Designing a minibinder for the OB-fold of a RecD2 helicase

How do you hold on to a surface made mostly of beta strands, where aromatic rings sit among charged and polar side chains? Backbone groups need hydrogen-bond partners, rings favor a greasy cover, and any charge taken out of water needs compensation. That is the problem posed by this target, an OB-fold domain-containing RecD2 DNA helicase protein from cyanobacteria.

The target sequence: MSTPQSVTTQQVNATPQYETIAGVVERLTFHSEESGYTVARLTRPRTTDLTTIVGSFANIQPGQTLQLTGFWRDHPQHGPQFQVVNYLSLD

The starting 90-residue minibinder: GELSPEEARRIVERFARRVAERVRERRGMTVRASIRPRRLRSGRVVYVVRFRRDGRSFELIVDDVEAAFDSLAANGSDDLIDHIVAALRR

Folding the sequences together gives this model.
Amino acid sequence: MSTPQSVTTQQVNATPQYETIAGVVERLTFHSEESGYTVARLTRPRTTDLTTIVGSFANIQPGQTLQLTGFWRDHPQHGPQFQVVNYLSLD
Amino acid sequence: GELSPEEARRIVERFARRVAERVRERRGMTVRASIRPRRLRSGRVVYVVRFRRDGRSFELIVDDVEAAFDSLAANGSDDLIDHIVAALRR
């Protein structure tokens, strides 16, 4: 007897669902070389809008291709932002 | 992207002041802010915003100045404030 774990429980609301996205860094908004704190805009395949990403990056530059693992946060005034937990350069 | 250098500098100055105000309001910490331009090899100008307190500093590169200022209209600036406070409290 096996039970698929497809049903989302209502009691575990604090755990974010992690997703993986990929794209090219279009521009930086903020970057601290000291702490790694970064806010940037990402171009993704098959999208027309830039995606805002937020995270800690040791090195990040426009033109860089990244794979990002994290979760979406909604912003009432600026739309969704992708909070980065892990990243990998796909250069 | 078609801001004059004077307009871009003015926006970054307002950004720096707004961040300093929020650090004071939300963390009780008084910081001084200054900006300087930095020219990249591509020829594009970015701004380095420096926050100072008691001989310590935290520098933030601001490239997309309009997006930077717009980010302060949202409640998402707490991450930036926390990084500044952590750097200046040491």
């Amino acid at each position: 007897m096996s039970t698929p774990q497809s049903v989302t429980t209502q009691q575990v609301n604090a755990t974010p669902q992690y997703e993986t996205i990929a794209g090219v860094v279009e521009r930086l908004t903020f970057h601290s070389e000291e702490s790694g704190y970064t806010v940037a805009r990402l171009t993704r395949p098959r999208t027309t809008d830039l995606t805002t990403i937020v995270g800690s990056f040791a090195n990040i530059q426009p033109g860089q291709t990244l794979q990002l693992t994290g979760f979406w946060r909604d912003h009432p005034q600026h739309g969704p932002q992708f909070q980065v937990v892990n990243y990998l350069s796909l250069d | 992207g078609e801001l004059s250098p004077e307009e871009a500098r003015r926006i970054v100055e307002r950004f720096a002041r707004r961040v300093a105000e929020r650090v004071r309001e939300r963390r009780g910490m008084t910081v001084r802010a200054s900006i300087r331009p930095r020219r990249l090899r591509s020829g594009r100008v970015v701004y380095v915003v420096r926050f100072r307190r008691d001989g310590r500093s935290f520098e933030l590169i601001v490239d997309d100045v309009e997006a930077a200022f717009d980010s302060l209209a949202a409640n998402g600036s707490d991450d930036l404030i926390d990084h500044i406070v952590a750097a200046l409290r040491r």

Every structure and every change in binding here is a prediction, with nothing measured. At the outset, the binder's third strand and the following loop run along target residues R27 to E33, while its helices reach the target's F30 and Y37. Each mutant is built on the best design so far, the incumbent, and compared with it.

What verdict would you give L60Y with D63Y? Strongly unfavorable: predicted binding falls sharply. The binder's L60, on the third strand, rests against target F30, and its loop residue D63 forms a salt bridge with target R27. The mutant has no reliable modelled pose, so crowding by a tyrosine ring is only a guess, and neither mutation can be singled out.

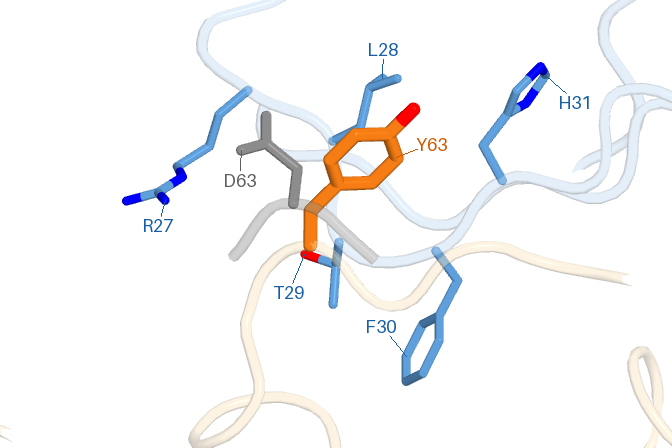
D63Y beside target residues R27 to H31, with the old side chain gray, the new one orange and the target's residues blue. The close-ups each come from a single predicted structure, whose polar contacts are dashed; the text goes by what most predictions agree on, which may be fewer bonds.

Could I61V with R90I cost the binder some of its grip? No, the predicted grip stays about the same. On the third strand, valine gives up isoleucine's packing against target H31 but keeps the backbone hydrogen bond to it and still touches target E33. The backbone seems to matter most here. The binder's last residue has no lasting target contact in either form.

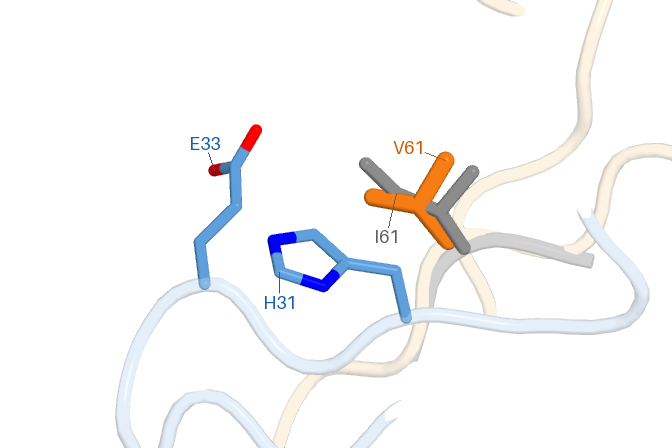
I61V with target H31 and E33.

Does the L60A, H83Q mutant bind more tightly than the incumbent? No, it is predicted to bind far less tightly. Alanine shortens the side chain that covers target F30, and glutamine replaces a ring on the third helix that leans on target Y37. No trustworthy pose emerges, though weaker packing against both aromatics is a plausible cause.

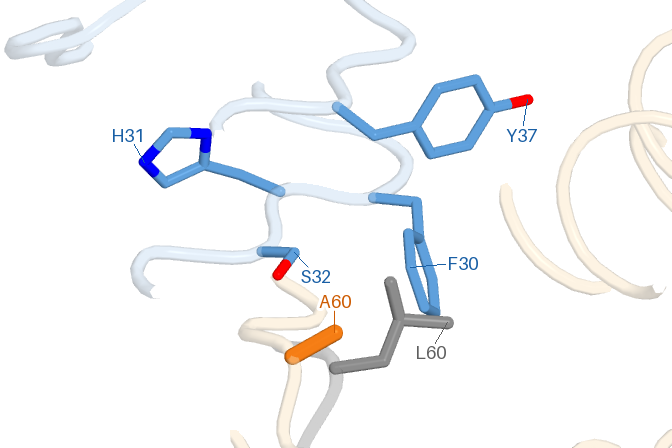
L60A with target F30, H31, S32 and Y37.

Is R38F with N75Q worse at binding? Yes, far worse in the prediction. The binder's R38, on the first strand, pairs with target E33, whereas phenylalanine finds no steady partner. In a binder loop, N75 grazes the target's H75, and glutamine merely grazes target Q77 instead. The lost salt bridge is the likelier culprit.

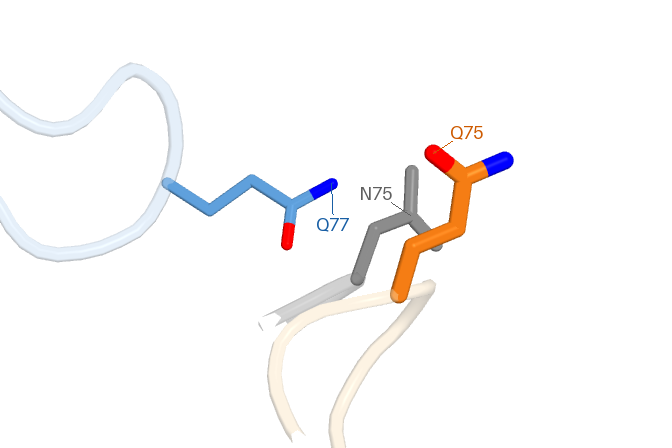
N75Q near target Q77, with the old binder laid onto the new pose.

With D64S and A68V, would the binder hold on more firmly? No, its predicted hold is much weaker. The binder's loop residue D64 touches target R27 and shares a backbone hydrogen bond with target L28, while A68, on the second helix, meets target F30. Neither replacement keeps a steady contact. New contacts form along the third strand, suggesting a shifted binder, but apparently do not compensate.

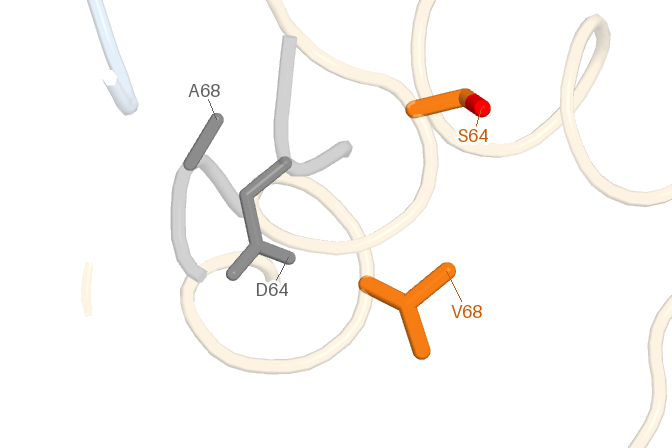
D64S and A68V, with the old binder laid onto the new pose and no target residue close enough to draw.

Gain, loss or no change from D64E and D79W? A large predicted loss. Glutamate keeps the charge but lengthens the side chain beside target R27. Tryptophan replaces a third-helix aspartate that touches target Y37 and pairs with target R73. Either might disturb the fit, but the model cannot place this mutant with confidence.

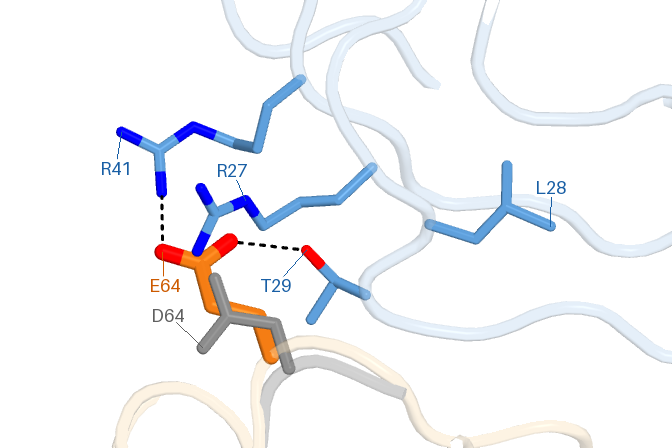
D64E with target R27, L28, T29 and R41.

How would you rate L80A with R90Q? Unfavorable, as predicted binding goes down. The binder's L80, on the third helix, touches both F30 and Y37 of the target, while alanine reaches only Y37. Since binder position 90 stays out of contact, lost nonpolar packing is the probable cause.

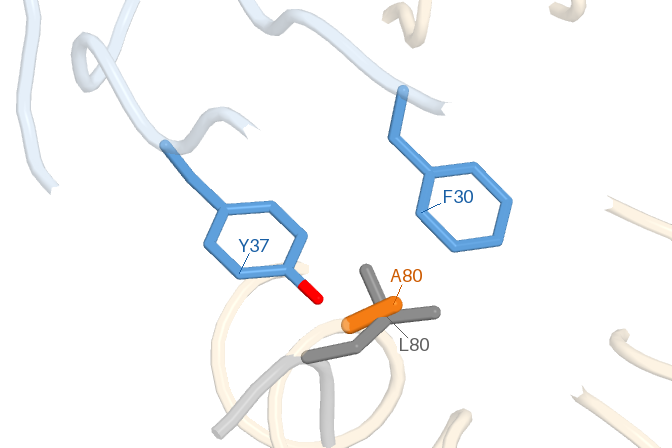
L80A with target F30 and Y37.

Could F58H with I61V loosen the grip? No, the predicted grip tightens. The binder's F58, on the third strand, simply lies against target S32, whereas histidine hydrogen-bonds to target S32 and E34 and packs against the latter. A polar ring seems to suit this polar patch. V61 keeps only its backbone bond to target H31, and the earlier mutant carrying it was neutral, so histidine is the likelier source of the gain. Both mutations enter the incumbent.

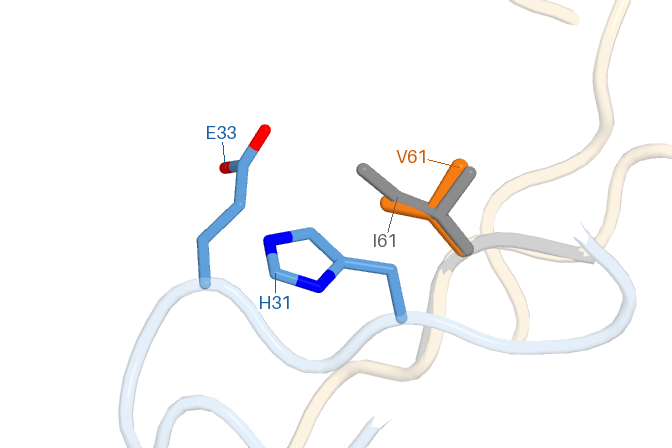
I61V beside target H31 and E33.

Does the S57D, L60G mutant bind more tightly than this incumbent? No, the model has it binding far less tightly. The binder's L60 now contacts target F30 and S32, which glycine only brushes, and glycine also tends to destabilize a strand. Position 57 of that strand skims target E34 before and after, though aspartate could add some repulsion.

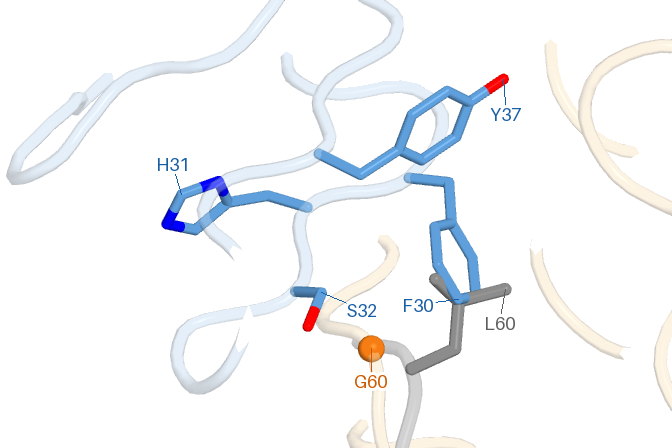
L60G with target F30, H31, S32 and Y37.

Is R44M with L60D a worse binder? Yes, it is expected to be far worse. Methionine on the second strand removes a positive charge near the target's equally positive R27, but aspartate puts a negative one where leucine covers target F30. The pose is too uncertain to read. Burying a carboxylate against that ring would probably be costly.

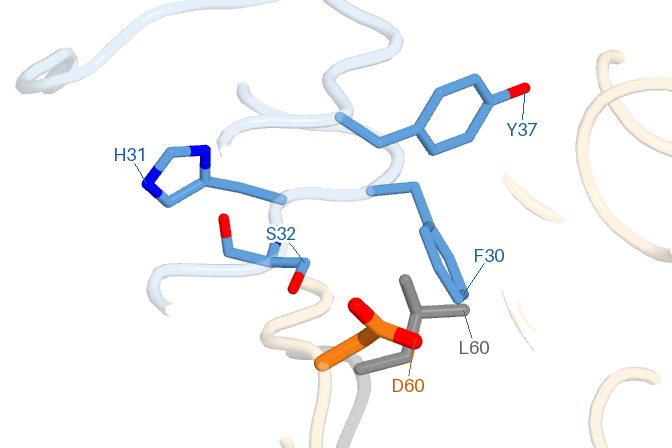
L60D with target F30, H31, S32 and Y37.

Given D79Y and L80V, would the binder hold on more firmly? No, about as firmly as before, by prediction. In this incumbent, D79 only skirts target Y37 and R73, while tyrosine hydrogen-bonds to R73 and lies against target Q81. Valine keeps leucine's contact with target F30 and meets Y37 through a backbone hydrogen bond instead of packing. The new contacts bring no net benefit.

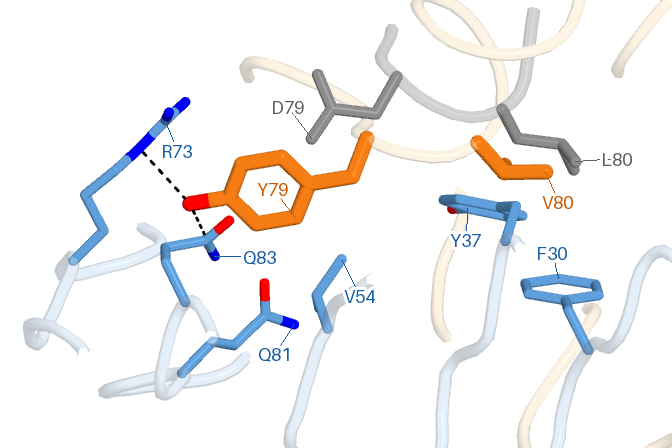
D79Y and L80V with target F30, Y37, R73 and Q81.

Gain, loss or no change from D79S and L80P? Essentially no predicted change. Serine hardly reaches target Y37, and proline keeps the contact with target F30 while losing Y37. Proline often disrupts helices, but this one lies near the start of its helix, where it is more easily tolerated. As in the previous mutant, the binder's L60 picks up Y37 and its V62 meets F30, which may compensate.

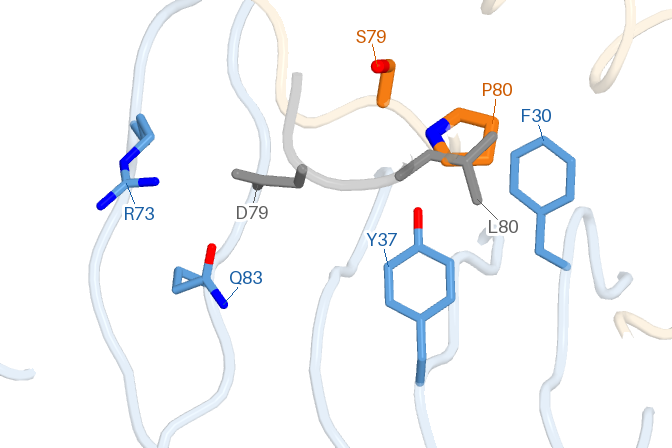
L80P and D79S with target F30, Y37, R73 and Q83.

What is your verdict on L60A with L80R? Unfavorable, with computed binding down. Alanine still touches target F30 but loses target S32. Arginine retains leucine's contacts with target F30 and Y37, yet brings a charge to those rings. The binder's Y-shaped leucines may simply fill this space better, and the backbone bond from its D63 to target T29 also disappears.

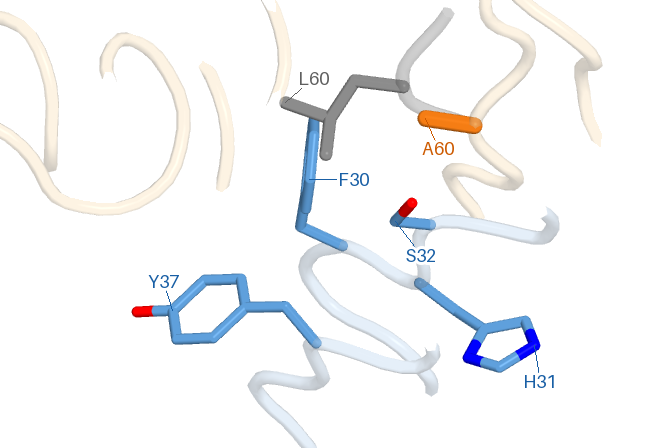
L60A among target F30, H31, S32 and Y37.

Could L60M with A74Q cost some grip? Yes, the predicted grip loosens. Methionine stays on target F30 and trades target S32 for Y37, while the binder's loop position 74 only brushes target Q77 either way. The contacts do not really explain the loss, though a flexible methionine may fit less snugly than leucine.

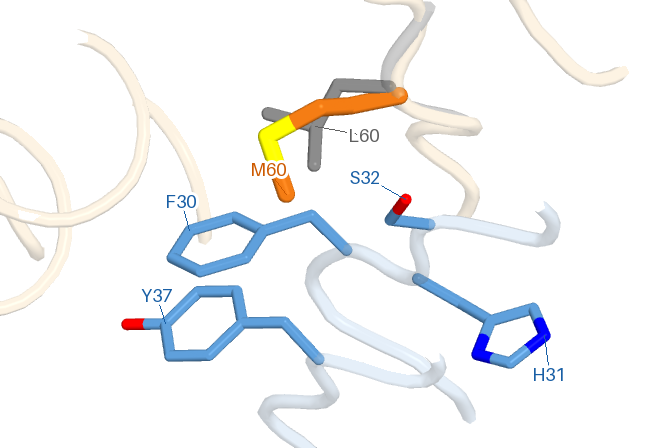
L60M with target F30, H31, S32 and Y37.

Does the D63Y, G76M mutant bind more tightly? Yes, it is predicted to. Tyrosine gives up aspartate's salt bridge and hydrogen bond with target R27, but spreads over target L28, T29 and H31 and keeps the backbone bond to T29. Nearby, the binder's E59 gains backbone hydrogen bonds to target S32 and E34, and its D64 shifts from target L28 to T29. Loop residue G76 grazes target H75, and methionine makes no lasting contact.

Broader packing by the tyrosine probably drives the gain, although it is not tested alone. That also casts suspicion on L60Y in the first mutant. D63Y and G76M are both carried forward.

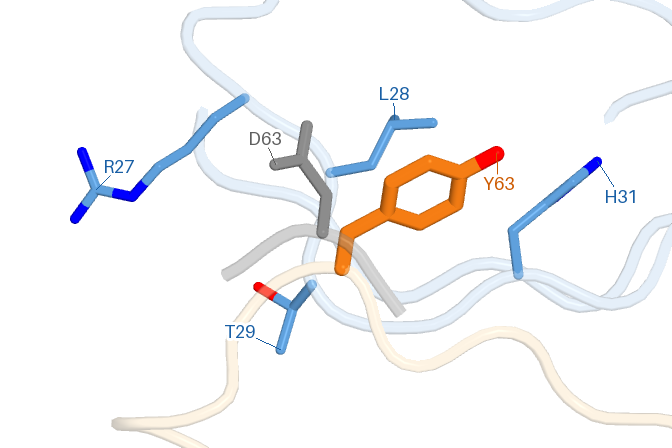
D63Y with target R27, L28, T29 and H31.

Is L60I with D79T worse than the new incumbent? Yes, far worse in the model. The binder's L60 now packs against target F30 and Y37, which isoleucine only skims. Its D79 now forms a salt bridge with target R73 and a hydrogen bond with target Q83, and threonine exchanges these for packing on target Y37 and V54. Both mutations may contribute.

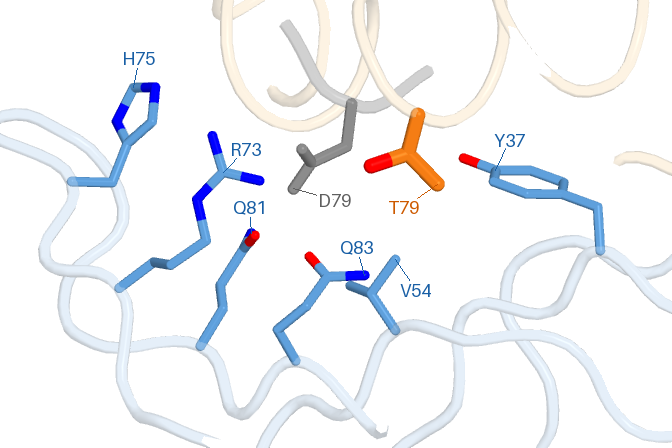
D79T with target Y37, V54, R73 and Q83.

Would S4T with L60I give a firmer hold? No, the predicted hold is weaker. Binder position 4, in the opening loop, has no steady target contact before or after. Isoleucine keeps target F30 but loses Y37. It has the same atoms as leucine and branches closer to the backbone, which suggests that shape matters here as well as greasiness.

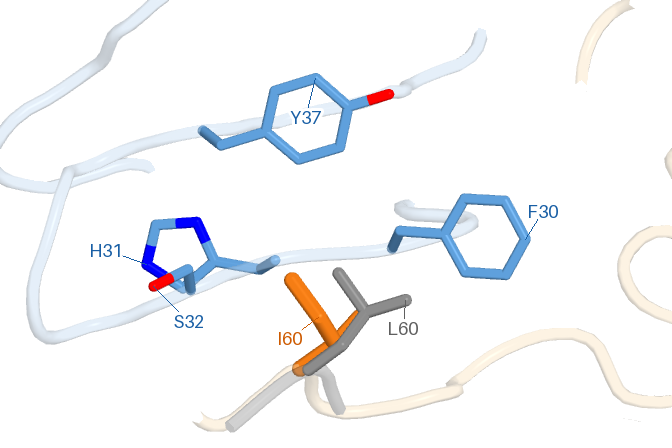
L60I with target F30, H31, S32 and Y37.

Gain, loss or no change from F15R and Y63L? A large loss is predicted. The binder's F15, on the first helix, meets target F30, and arginine drops that contact. Leucine at 63 keeps target L28 and the backbone bond to T29, but no longer covers T29 or H31. Losing either ring could account for the decline.

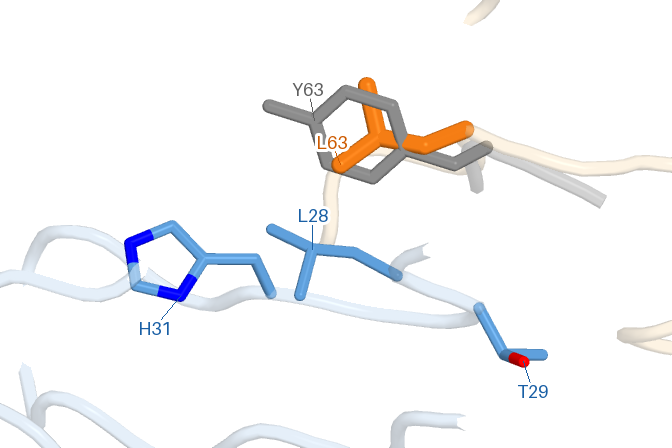
Y63L with target L28, T29 and H31.

How would you judge F15Y with A74V? Strongly unfavorable, with predicted binding far lower. Tyrosine still meets target F30, while valine contacts target H75 and H78 instead of alanine's partner, Q77. The binder's N75 also loses its packing on Q77, and its H83 loses a hydrogen bond to target S35. A displaced loop or a poorly accommodated hydroxyl could be responsible.

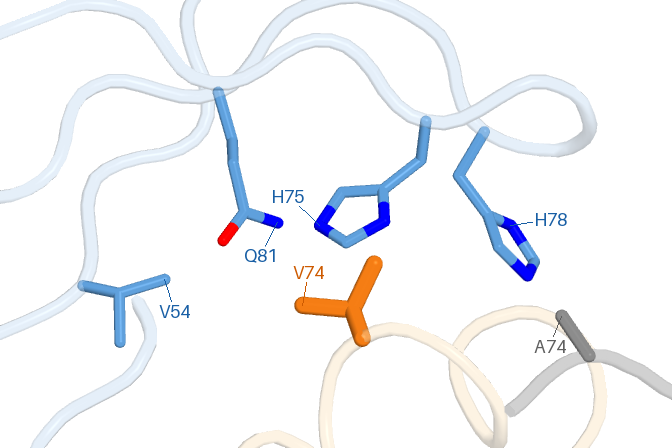
A74V with target V54, H75, H78 and Q81, with the old binder laid onto the new pose.

The best design overall carries F58H, I61V, D63Y and G76M. It is predicted to bind better than the starting design, and its interface is modelled with confidence.

Its sequence: GELSPEEARRIVERFARRVAERVRERRGMTVRASIRPRRLRSGRVVYVVRFRRDGRSHELVVYDVEAAFDSLAANMSDDLIDHIVAALRR

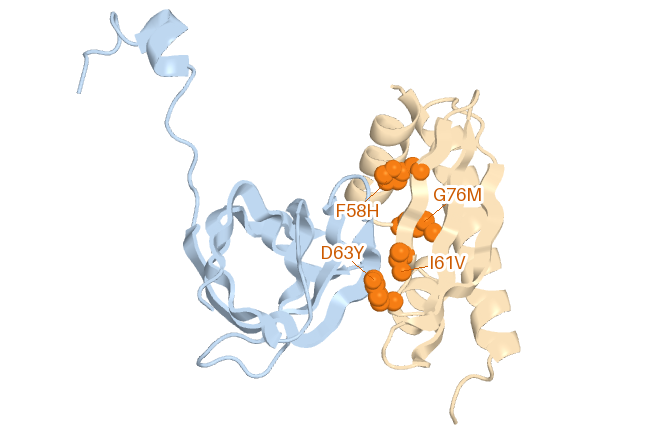
The final complex, with the target pale blue, the binder pale orange and the side chains that differ from the start as orange spheres.

The predictions favor a binder that pairs its backbone with target T29 and H31 and covers target F30 and Y37 with well-fitted nonpolar side chains. Leucine at binder position 60 appears central, since every mutant replacing it fares worse, although each carries another mutation too. F15 is worth keeping beside it. Position 80 accepts leucine, valine or proline, while mutants with alanine or arginine there lose ground.

Around that core, the predictions favor a hydrogen-bonding histidine at binder position 58 for target S32 and E34, and a broad tyrosine at 63 across target L28, T29 and H31. Valine suffices at 61. It seems prudent to keep the binder's R38, D64 and D79 opposite target E33, R27 and R73, though 79 tolerates substitution in an earlier incumbent. Above all, they argue against shrinking, charging or reshaping the leucine that covers F30.